Researcher: Which part of the target does the binder cover? The target is a phosphopantetheine-binding protein from Gammaproteobacteria, and the binder is a 90-residue minibinder.
Target sequence: TRALGECRHEPSAEEPLEAHEQALAECLEAVLKRPVRRREASFFSLGGDSLLATRLLAGIRERFGVRLGMADFYRQPTLAGLARHLQAQTVEIEETQLEEGVL
Starting binder sequence: SNSDDYEVTVVDIDEEDEDEFLNGKPEDGDILSVFLNVDIDDIEEIAYLFVENDFPIGSFETAEDAKEFAEELREEGYDARAVYIKIKKR

Predicted structure:
């Protein structure tokens, strides 16, 4: 699961957040009203519930133009889970947005 | 247990007459909630995941409160719906 050219399976919590992870952390912080600095911290342990999760996914759609599945989020409700799903779905979309000059 | 041990029914109470479901507070185990940008069929799947994982579902004491919250969200531009989720172990 770690072949070269692969996405990292499970980034270390000690590594600095990448740009997309920092953007997702900001979306989480806007909803939770507290800092989100650990990739593995559960949204629900940080005070989230289903209503806040719905607002979170709407905010992510607005910021990234990507509709993440709510069921997929709930299976791994963490910054790491969001980042994994976002990258899997947004490779083509982010390239298009960069060409348009809107970021 | 897992999701196939439960029967979950989701009713969109913004469109249903609440007399049948909402003469007072929800029954034990049932949940009044609000969801954004999710088809009613998908809410059933989400409810099963909440049951399986014991995740907190944001809930309301009355149908009136849930409908009011959904309306506030719709005023903010969201596609919101108030729902009654009946959860019964088989």
């Amino acid at each position: 699961t770690r072949a070269l050219g692969e996405c990292r399976h499970e980034p270390s919590a000690e590594e600095p957040l990448e740009a997309h992870e920092q953007a997702l952390a900001e979306c989480l912080e806007a909803v939770l009203k507290r800092p989100v600095r650990r990739r593995e911290a559960s949204f629900f342990s940080l005070g989230g519930d289903s209503l806040l999760a719905t607002r979170l996914l709407a905010g992510i759609r607005e910021r990234f133009g990507v509709r993440l599945g709510m069921a997929d989020f709930y299976r791994q409700p963490t910054l790491a889970g969001l980042a994994r799903h976002l990258q899997a779905q947004t490779v083509e979309i982010e390239e298009t947005q960069l060409e348009e000059g809107v970021l | 247990s897992n999701s196939d041990d439960y029967e979950v029914t989701v009713v969109d109470i913004d469109e249903e007459d609440e007399d049948e479901f909402l003469n007072g507070k929800p029954e034990d185990g049932d949940i009044l909630s609000v969801f954004l940008n999710v088809d009613i069929d998908d809410i059933e799947e989400i409810a099963y995941l909440f049951v399986e994982n014991d995740f907190p579902i944001g809930s309301f004491e009355t149908a009136e409160d849930a409908k009011e919250f959904a309306e506030e969200l719709r005023e903010e531009g969201y596609d919101a719906r108030a729902v009654y989720i009946k959860i019964k172990k088989r």

Modeller: It covers a mostly greasy patch built from helices and the loops beside them. On the target, F44, L51, A58, M70, A71 and Y74 supply the hydrophobic surface, while S50, T54, D49, R55 and R75 add polar and charged edges. S50 lies in the GGDSL motif, whose serine carries the phosphopantetheine arm in proteins of this family. The starting binder meets the patch with strand 2, helix 2, the loop after it, and helix 3. Every structure and outcome here is computed, so the binding effects, however plausible, remain predictions rather than measurements.

Researcher: Trial 1 is F55Y. The binder's F55 sits in the loop after helix 2, against target F44 and Y74. Is the variant worth synthesizing if the goal is tighter binding?

Modeller: No, it is predicted to bind worse, so the running best stays as it is. The model doesn't settle on a placement for Y55. The change adds only a hydroxyl to the ring, so a likely reason is that this polar group is unwelcome between two aromatic target residues.

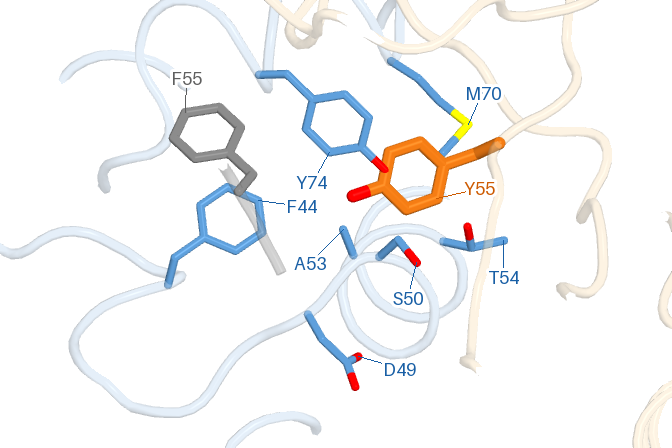
Close-up of F55Y, with the variant laid onto the earlier design's pose: old side chain gray, new one orange, and target residues F44, D49, S50, A53, T54, M70 and Y74 blue. Dashes in these pictures mark polar contacts in a single prediction; the text goes by what most predictions agree on, which may be fewer bonds.

Researcher: Trial 2 is L36V. Binder L36, on strand 2, rests on target T54 and R55. How would you characterise the effect?

Modeller: Unfavourable: predicted binding suffers, and L36 stays. V36 has no reliable modelled position, so its contacts can't be listed. Valine is shorter than leucine, and it probably fills the space over the target helix less well.

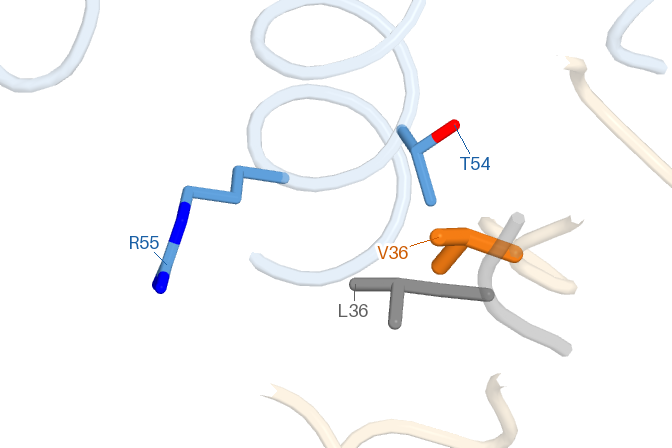
Close-up of L36V, with the variant laid onto the earlier design's pose, beside target T54 and R55.

Researcher: Trial 3 is G58P, in the same loop as F55. The backbone of binder G58 hydrogen-bonds to target S50. Does proline there compromise recognition?

Modeller: Yes, recognition is predicted to be compromised, and the glycine is kept. The pose around P58 is uncertain, so the fate of that hydrogen bond is too. Glycine is the most flexible residue and proline the most rigid, so the loop may no longer take the shape that brings its backbone to S50.

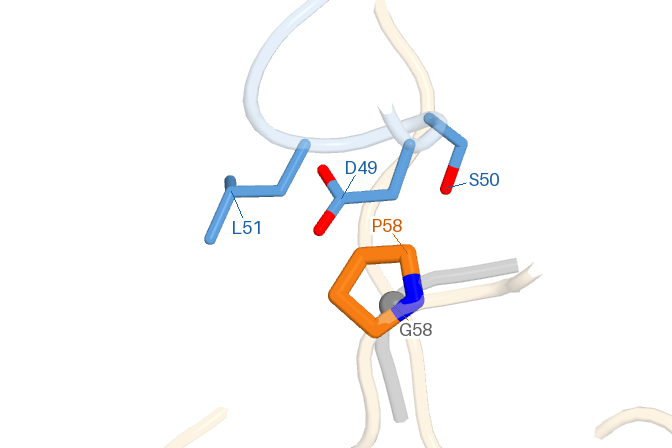
Close-up of G58P, with target D49, S50 and L51.

Researcher: Trial 4 returns to position 55 with F55L. The phenylalanine still lies on target F44 and Y74. Would the variant bind better or worse than the running best?

Modeller: Neither; the prediction is about the same, so F55 remains in the running best. L55 keeps both contacts, and the binder's F50 also comes to rest on target F44. Leucine is smaller but still hydrophobic, which probably explains why little changes.

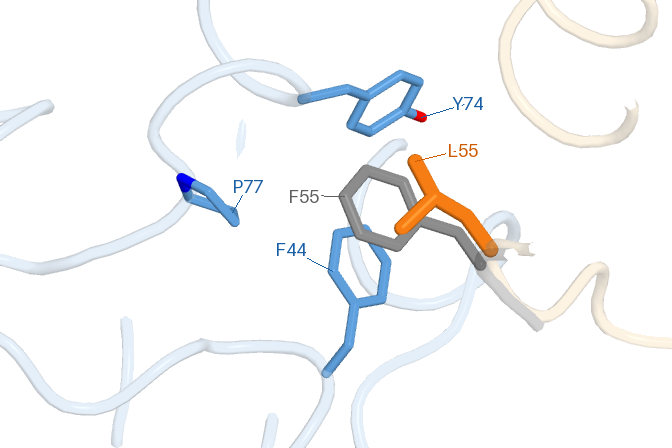
Close-up of F55L, with target F44, Y74 and P77.

Researcher: Trial 5 is S33A, on strand 2. Binder S33 only grazes target S50 and L51. Is the variant worth synthesizing for tighter binding?

Modeller: Probably not; predicted binding looks unchanged, and S33 is retained. A33 has no lasting contact with the target, and the binder is modelled in a different pose. The serine was contributing little contact, so losing its hydroxyl probably costs little.

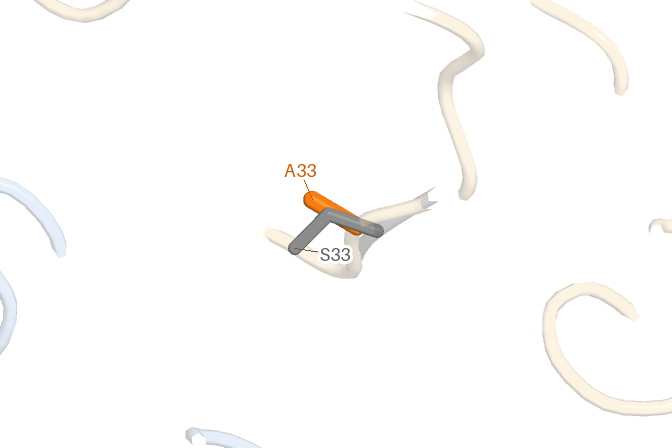
Close-up of S33A, with the old binder laid onto the new pose and no target residue close enough to be drawn.

Researcher: Trial 6 is N37D, in the loop just after strand 2. Binder N37 makes only slight contact with target A58. What is the effect?

Modeller: Favourable: binding is predicted to improve, and D37 joins the running best. It forms salt bridges with target R61 and R67 and lies against R67. Nearby, the side chain of binder Y78 now hydrogen-bonds to the backbone of target A58, and its ring rests on R61. The likely reason is charge: asparagine is neutral, whereas aspartate is negative and faces two positive arginines.

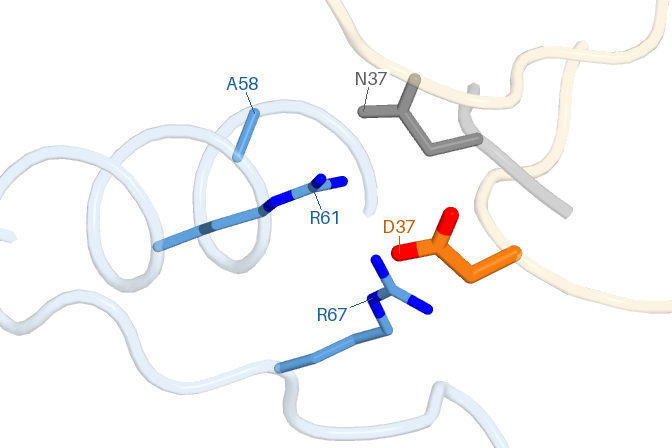
Close-up of N37D, with target A58, R61 and R67.

Researcher: Trial 7 is I57F, made with D37 in place. Binder I57, in the loop after helix 2, just reaches target S50. Does the change compromise recognition?

Modeller: No, recognition is predicted to improve, and F57 is carried forward. Yet F57 touches the target only lightly, at D49 and S50. Those contacts are too slight to explain the gain. Phenylalanine's larger ring might help the loop hold its shape, but the model doesn't show that directly.

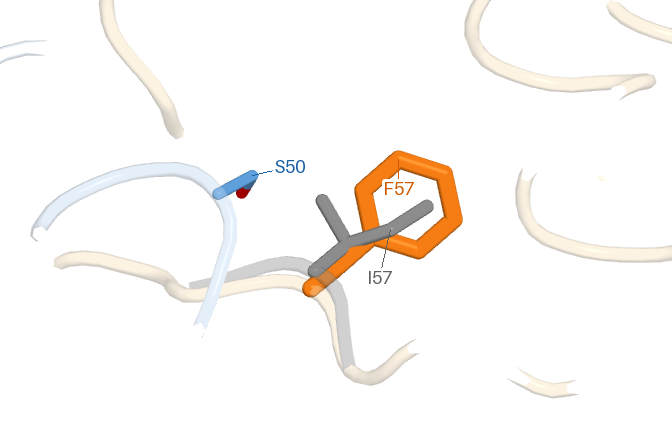
Close-up of I57F, with target S50.

Researcher: Trial 8 is F57L, at the same position. F57 has those light contacts with target D49 and S50. Would leucine be better or worse than the running best?

Modeller: Much worse, by prediction, so F57 stays. L57 can't be placed with confidence. Leucine has no aromatic ring, and that may matter here, but such a large drop is more than F57's slight target contacts would account for.

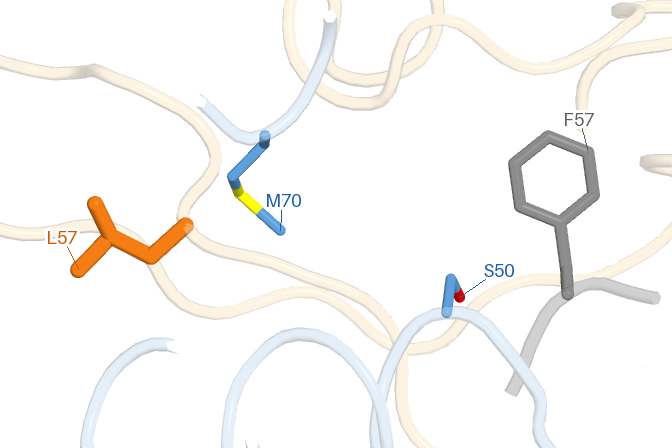
Close-up of F57L, with the variant laid onto the earlier design's pose, beside target S50 and M70.

Researcher: Trial 9 is F55L again, now alongside D37 and F57. In this pose binder F55 rests on target F44 alone. Is it worth synthesizing this time?

Modeller: No, it is now predicted to bind worse, and F55 is kept. L55 still touches F44, so the contact list doesn't explain the loss. Leucine does offer less surface than phenylalanine. The same change looked neutral in the starting design, so its cost seems to depend on the surrounding residues.

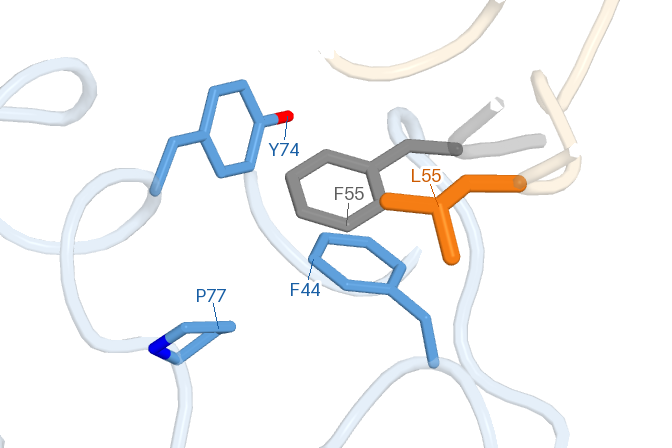
Close-up of F55L, with target F44, Y74 and P77.

Researcher: Trial 10 joins two changes, P56S/F69H. Binder P56 lies on target F44 and D49, and shares a backbone-to-backbone hydrogen bond with S50. Binder F69, on helix 3, covers target T54 and R55. How do you characterise the pair?

Modeller: Strongly unfavourable: predicted binding drops a long way, and both original residues stay. Neither S56 nor H69 has a dependable modelled position. Both changes put a more polar side chain where a hydrophobic one was, which may be the problem. The pair can't show which change does the damage.

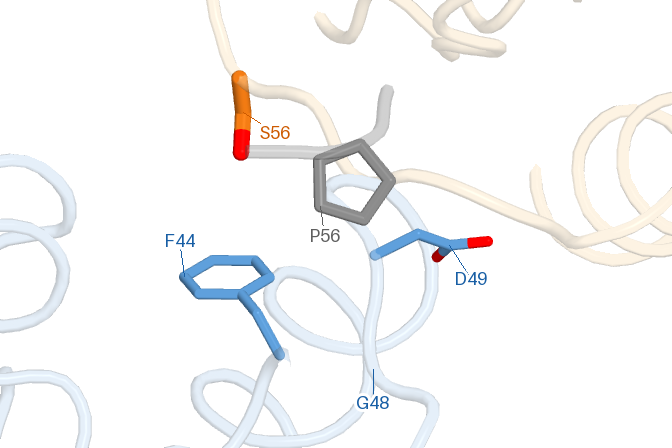
Close-up of P56S from the pair, with the variant laid onto the earlier design's pose, beside target F44, G48 and D49.

Researcher: Trial 11 is L36Y. In the running best, binder L36 reaches target T54, L57 and A58. Does tyrosine compromise recognition?

Modeller: Yes, and the predicted loss is large, so L36 stays. Y36 touches T54, L57 and M70 but no longer A58. Elsewhere, the backbone hydrogen bond between binder P56 and target S50 disappears. Tyrosine is much bulkier than leucine, so it may be forcing the binder out of its best fit.

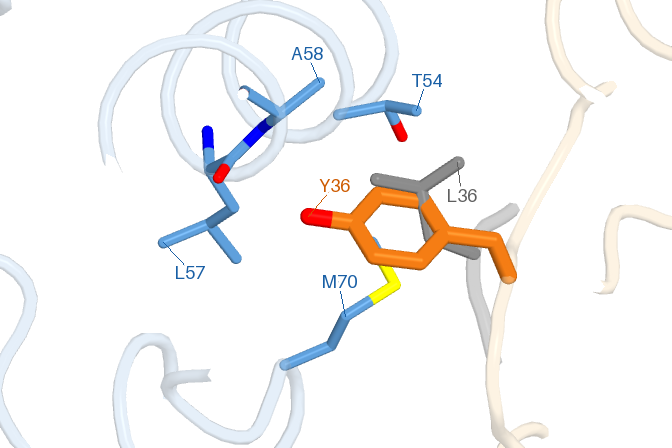
Close-up of L36Y, with target T54, L57, A58 and M70.

Researcher: Trial 12 is L36F, replacing the same leucine over target T54, L57 and A58. Is it better or worse than the running best?

Modeller: Far worse, according to the prediction, and leucine is kept. The model gives no firm placement for F36. Phenylalanine is fully hydrophobic, so polarity can't be the objection. Size is the likelier one: valine is smaller than leucine and phenylalanine larger, and both are predicted to lose.

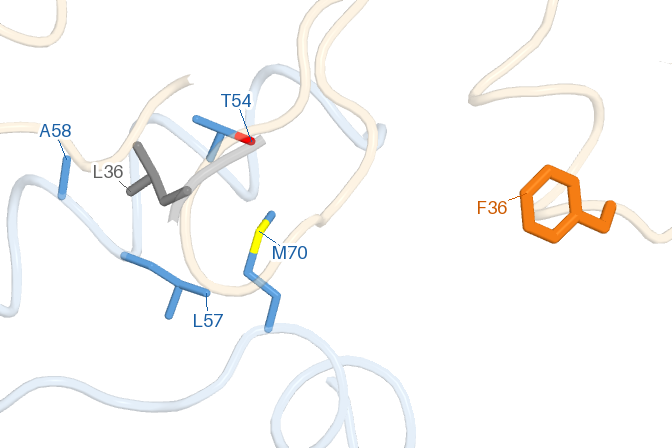
Close-up of L36F, with the variant laid onto the earlier design's pose, beside target T54, L57, A58 and M70.

Researcher: Trial 13 is Y78F, in the loop after helix 3. The side chain of binder Y78 hydrogen-bonds to the backbone of target A58, and the residue also lies against A58 and R61. Is the variant worth synthesizing?

Modeller: No, it is predicted to bind far worse, and Y78 stays. The position of F78 is unclear. The change removes nothing but the hydroxyl, and phenylalanine can't make that side-chain hydrogen bond, so its loss is the likely reason.

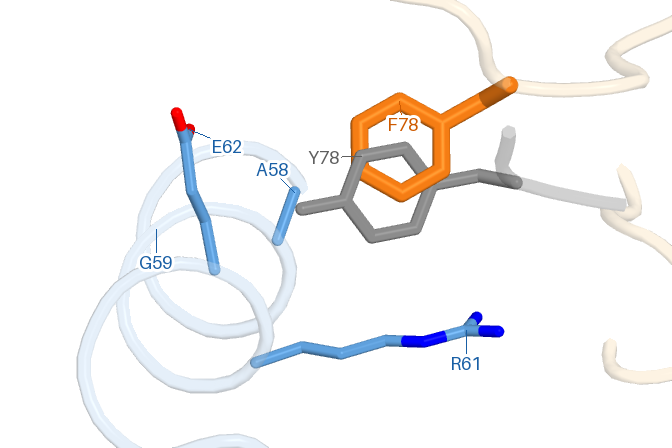
Close-up of Y78F, with target A58, G59, R61 and E62.

Researcher: Trial 14 is F35L/L36Q, on neighbouring strand positions. Binder F35 covers target M70, and L36 covers T54, L57 and A58. What is the effect of the pair?

Modeller: Unfavourable, with a large predicted loss, so both residues stay. Neither new side chain is placed reliably. Glutamine brings a polar group to a largely greasy contact, which probably hurts. Still, the changes arrive together, and L35 may share the blame.

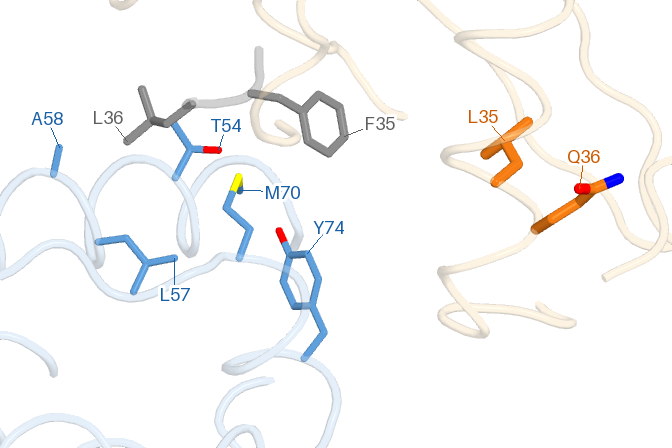
Close-up of F35L/L36Q, with the variant laid onto the earlier design's pose, beside target T54, L57, A58, M70 and Y74.

Researcher: Trial 15 is F35K/F55L. Binder F35 again covers target M70, and F55 rests on F44. Does this pair compromise recognition?

Modeller: Yes, badly, by prediction, and the running best is unchanged. Both new side chains lack a trustworthy pose. F55L alone, on this same background, is predicted to be worse but not far worse. That hints that a charged lysine near M70 adds to the harm, though K35 is never seen alone.

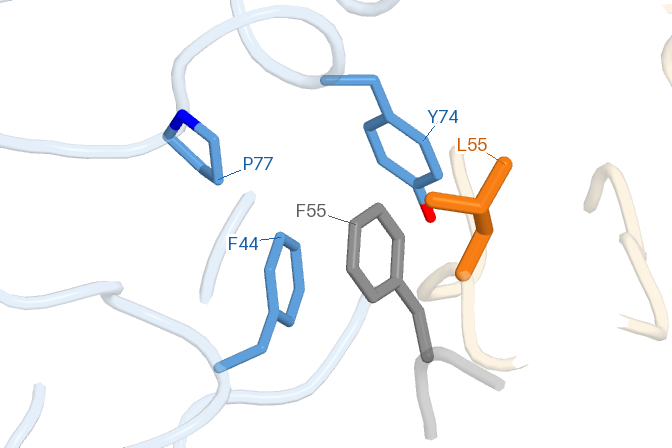
Close-up of F55L from the pair, with target F44, Y74 and P77.

Researcher: Trial 16 is F50M, on helix 2. Binder F50 lies on target F44, S50 and Y74. Does methionine bind better or worse than the running best?

Modeller: Better, by prediction, and M50 is carried forward. It keeps target S50 and Y74 but gives up F44, while binder F55 gains contact with P77. Methionine is hydrophobic yet more flexible than phenylalanine, so it may leave its neighbours more room to settle.

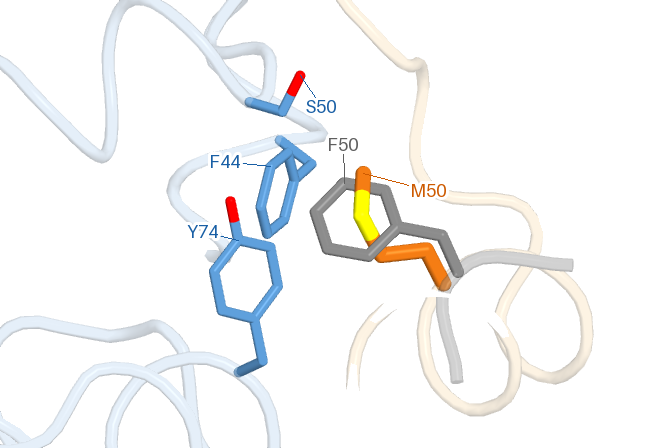
Close-up of F50M, with target F44, S50 and Y74.

Researcher: Trial 17 is S33D/F60L. Binder S33 only brushes target S50 and L51, while F60, in the loop before helix 3, rests on L51. Is the pair worth synthesizing for tighter binding?

Modeller: Yes, likely worth it: the pair is predicted to bind better, and both changes enter the running best. D33 hydrogen-bonds to target S50 and lies on L51, and L60 keeps its contact with L51. Elsewhere, binder L49 reaches Y74, and F69 touches L51 and T54. Aspartate can pair with a serine as alanine can't, which may help, but the gain belongs to the pair.

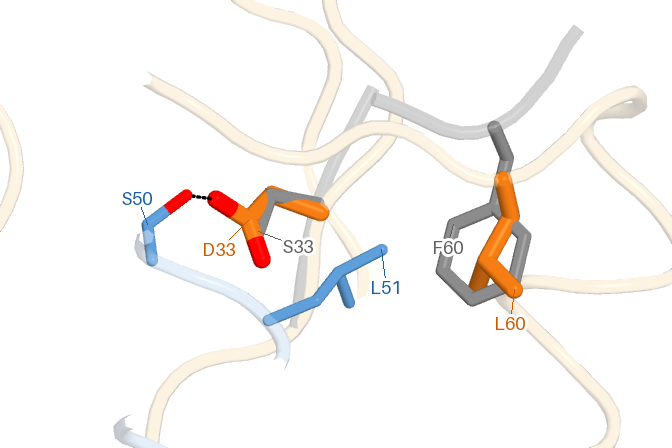
Close-up of S33D/F60L, with target S50 and L51.

Researcher: Which design comes out best overall?

Modeller: The one that carries S33D, N37D, F50M, I57F and F60L. It is predicted to bind far better than the starting design, and its modelled interface is confident.
Final binder sequence: SNSDDYEVTVVDIDEEDEDEFLNGKPEDGDILDVFLDVDIDDIEEIAYLMVENDFPFGSLETAEDAKEFAEELREEGYDARAVYIKIKKR

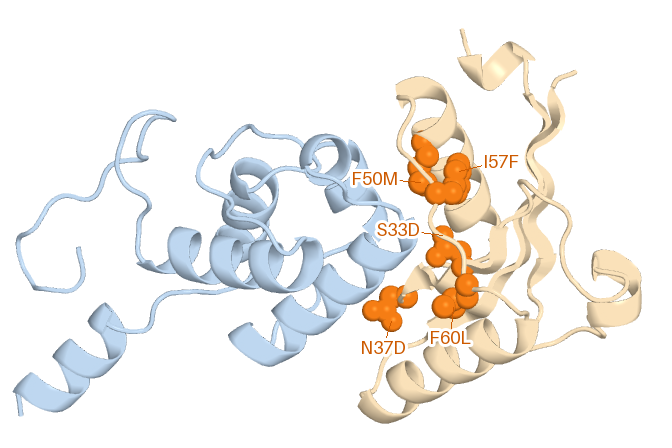
The whole final complex, target pale blue and binder pale orange, with the side chains that differ from the start shown as orange spheres.

Researcher: So what does this target want from a binder?

Modeller: The predictions favor a hydrophobic core with a few well-placed polar contacts. At binder position 36, over target T54 and M70, they favor leucine: valine, phenylalanine and tyrosine all lose, and glutamine fails alongside F35L. Position 55, against F44 and P77, suits phenylalanine. Tyrosine is worse there, and leucine ranges from neutral to worse. At position 50, flexible methionine is preferred to phenylalanine against S50 and Y74.

The polar contacts are specific. Position 37 wants a negative charge facing the target's arginines, with R67 as its partner in the final model. Position 78 wants tyrosine, hydroxyl included. Aspartate at 33 looks useful beside S50, but it is tested only together with F60L, and alanine there is neutral.

The loop from 55 to 58 needs care. Keep glycine at 58, where proline is predicted to hurt. Phenylalanine at 57 is favored over isoleucine and leucine, for reasons the contacts don't reveal. Keeping P56, F69 and F35 is the cautious choice, since changes there fail only in pairs and the blame can't be divided. Above all, avoid resizing the leucine at 36 or putting polar groups into the greasy contacts without a clear partner on the target.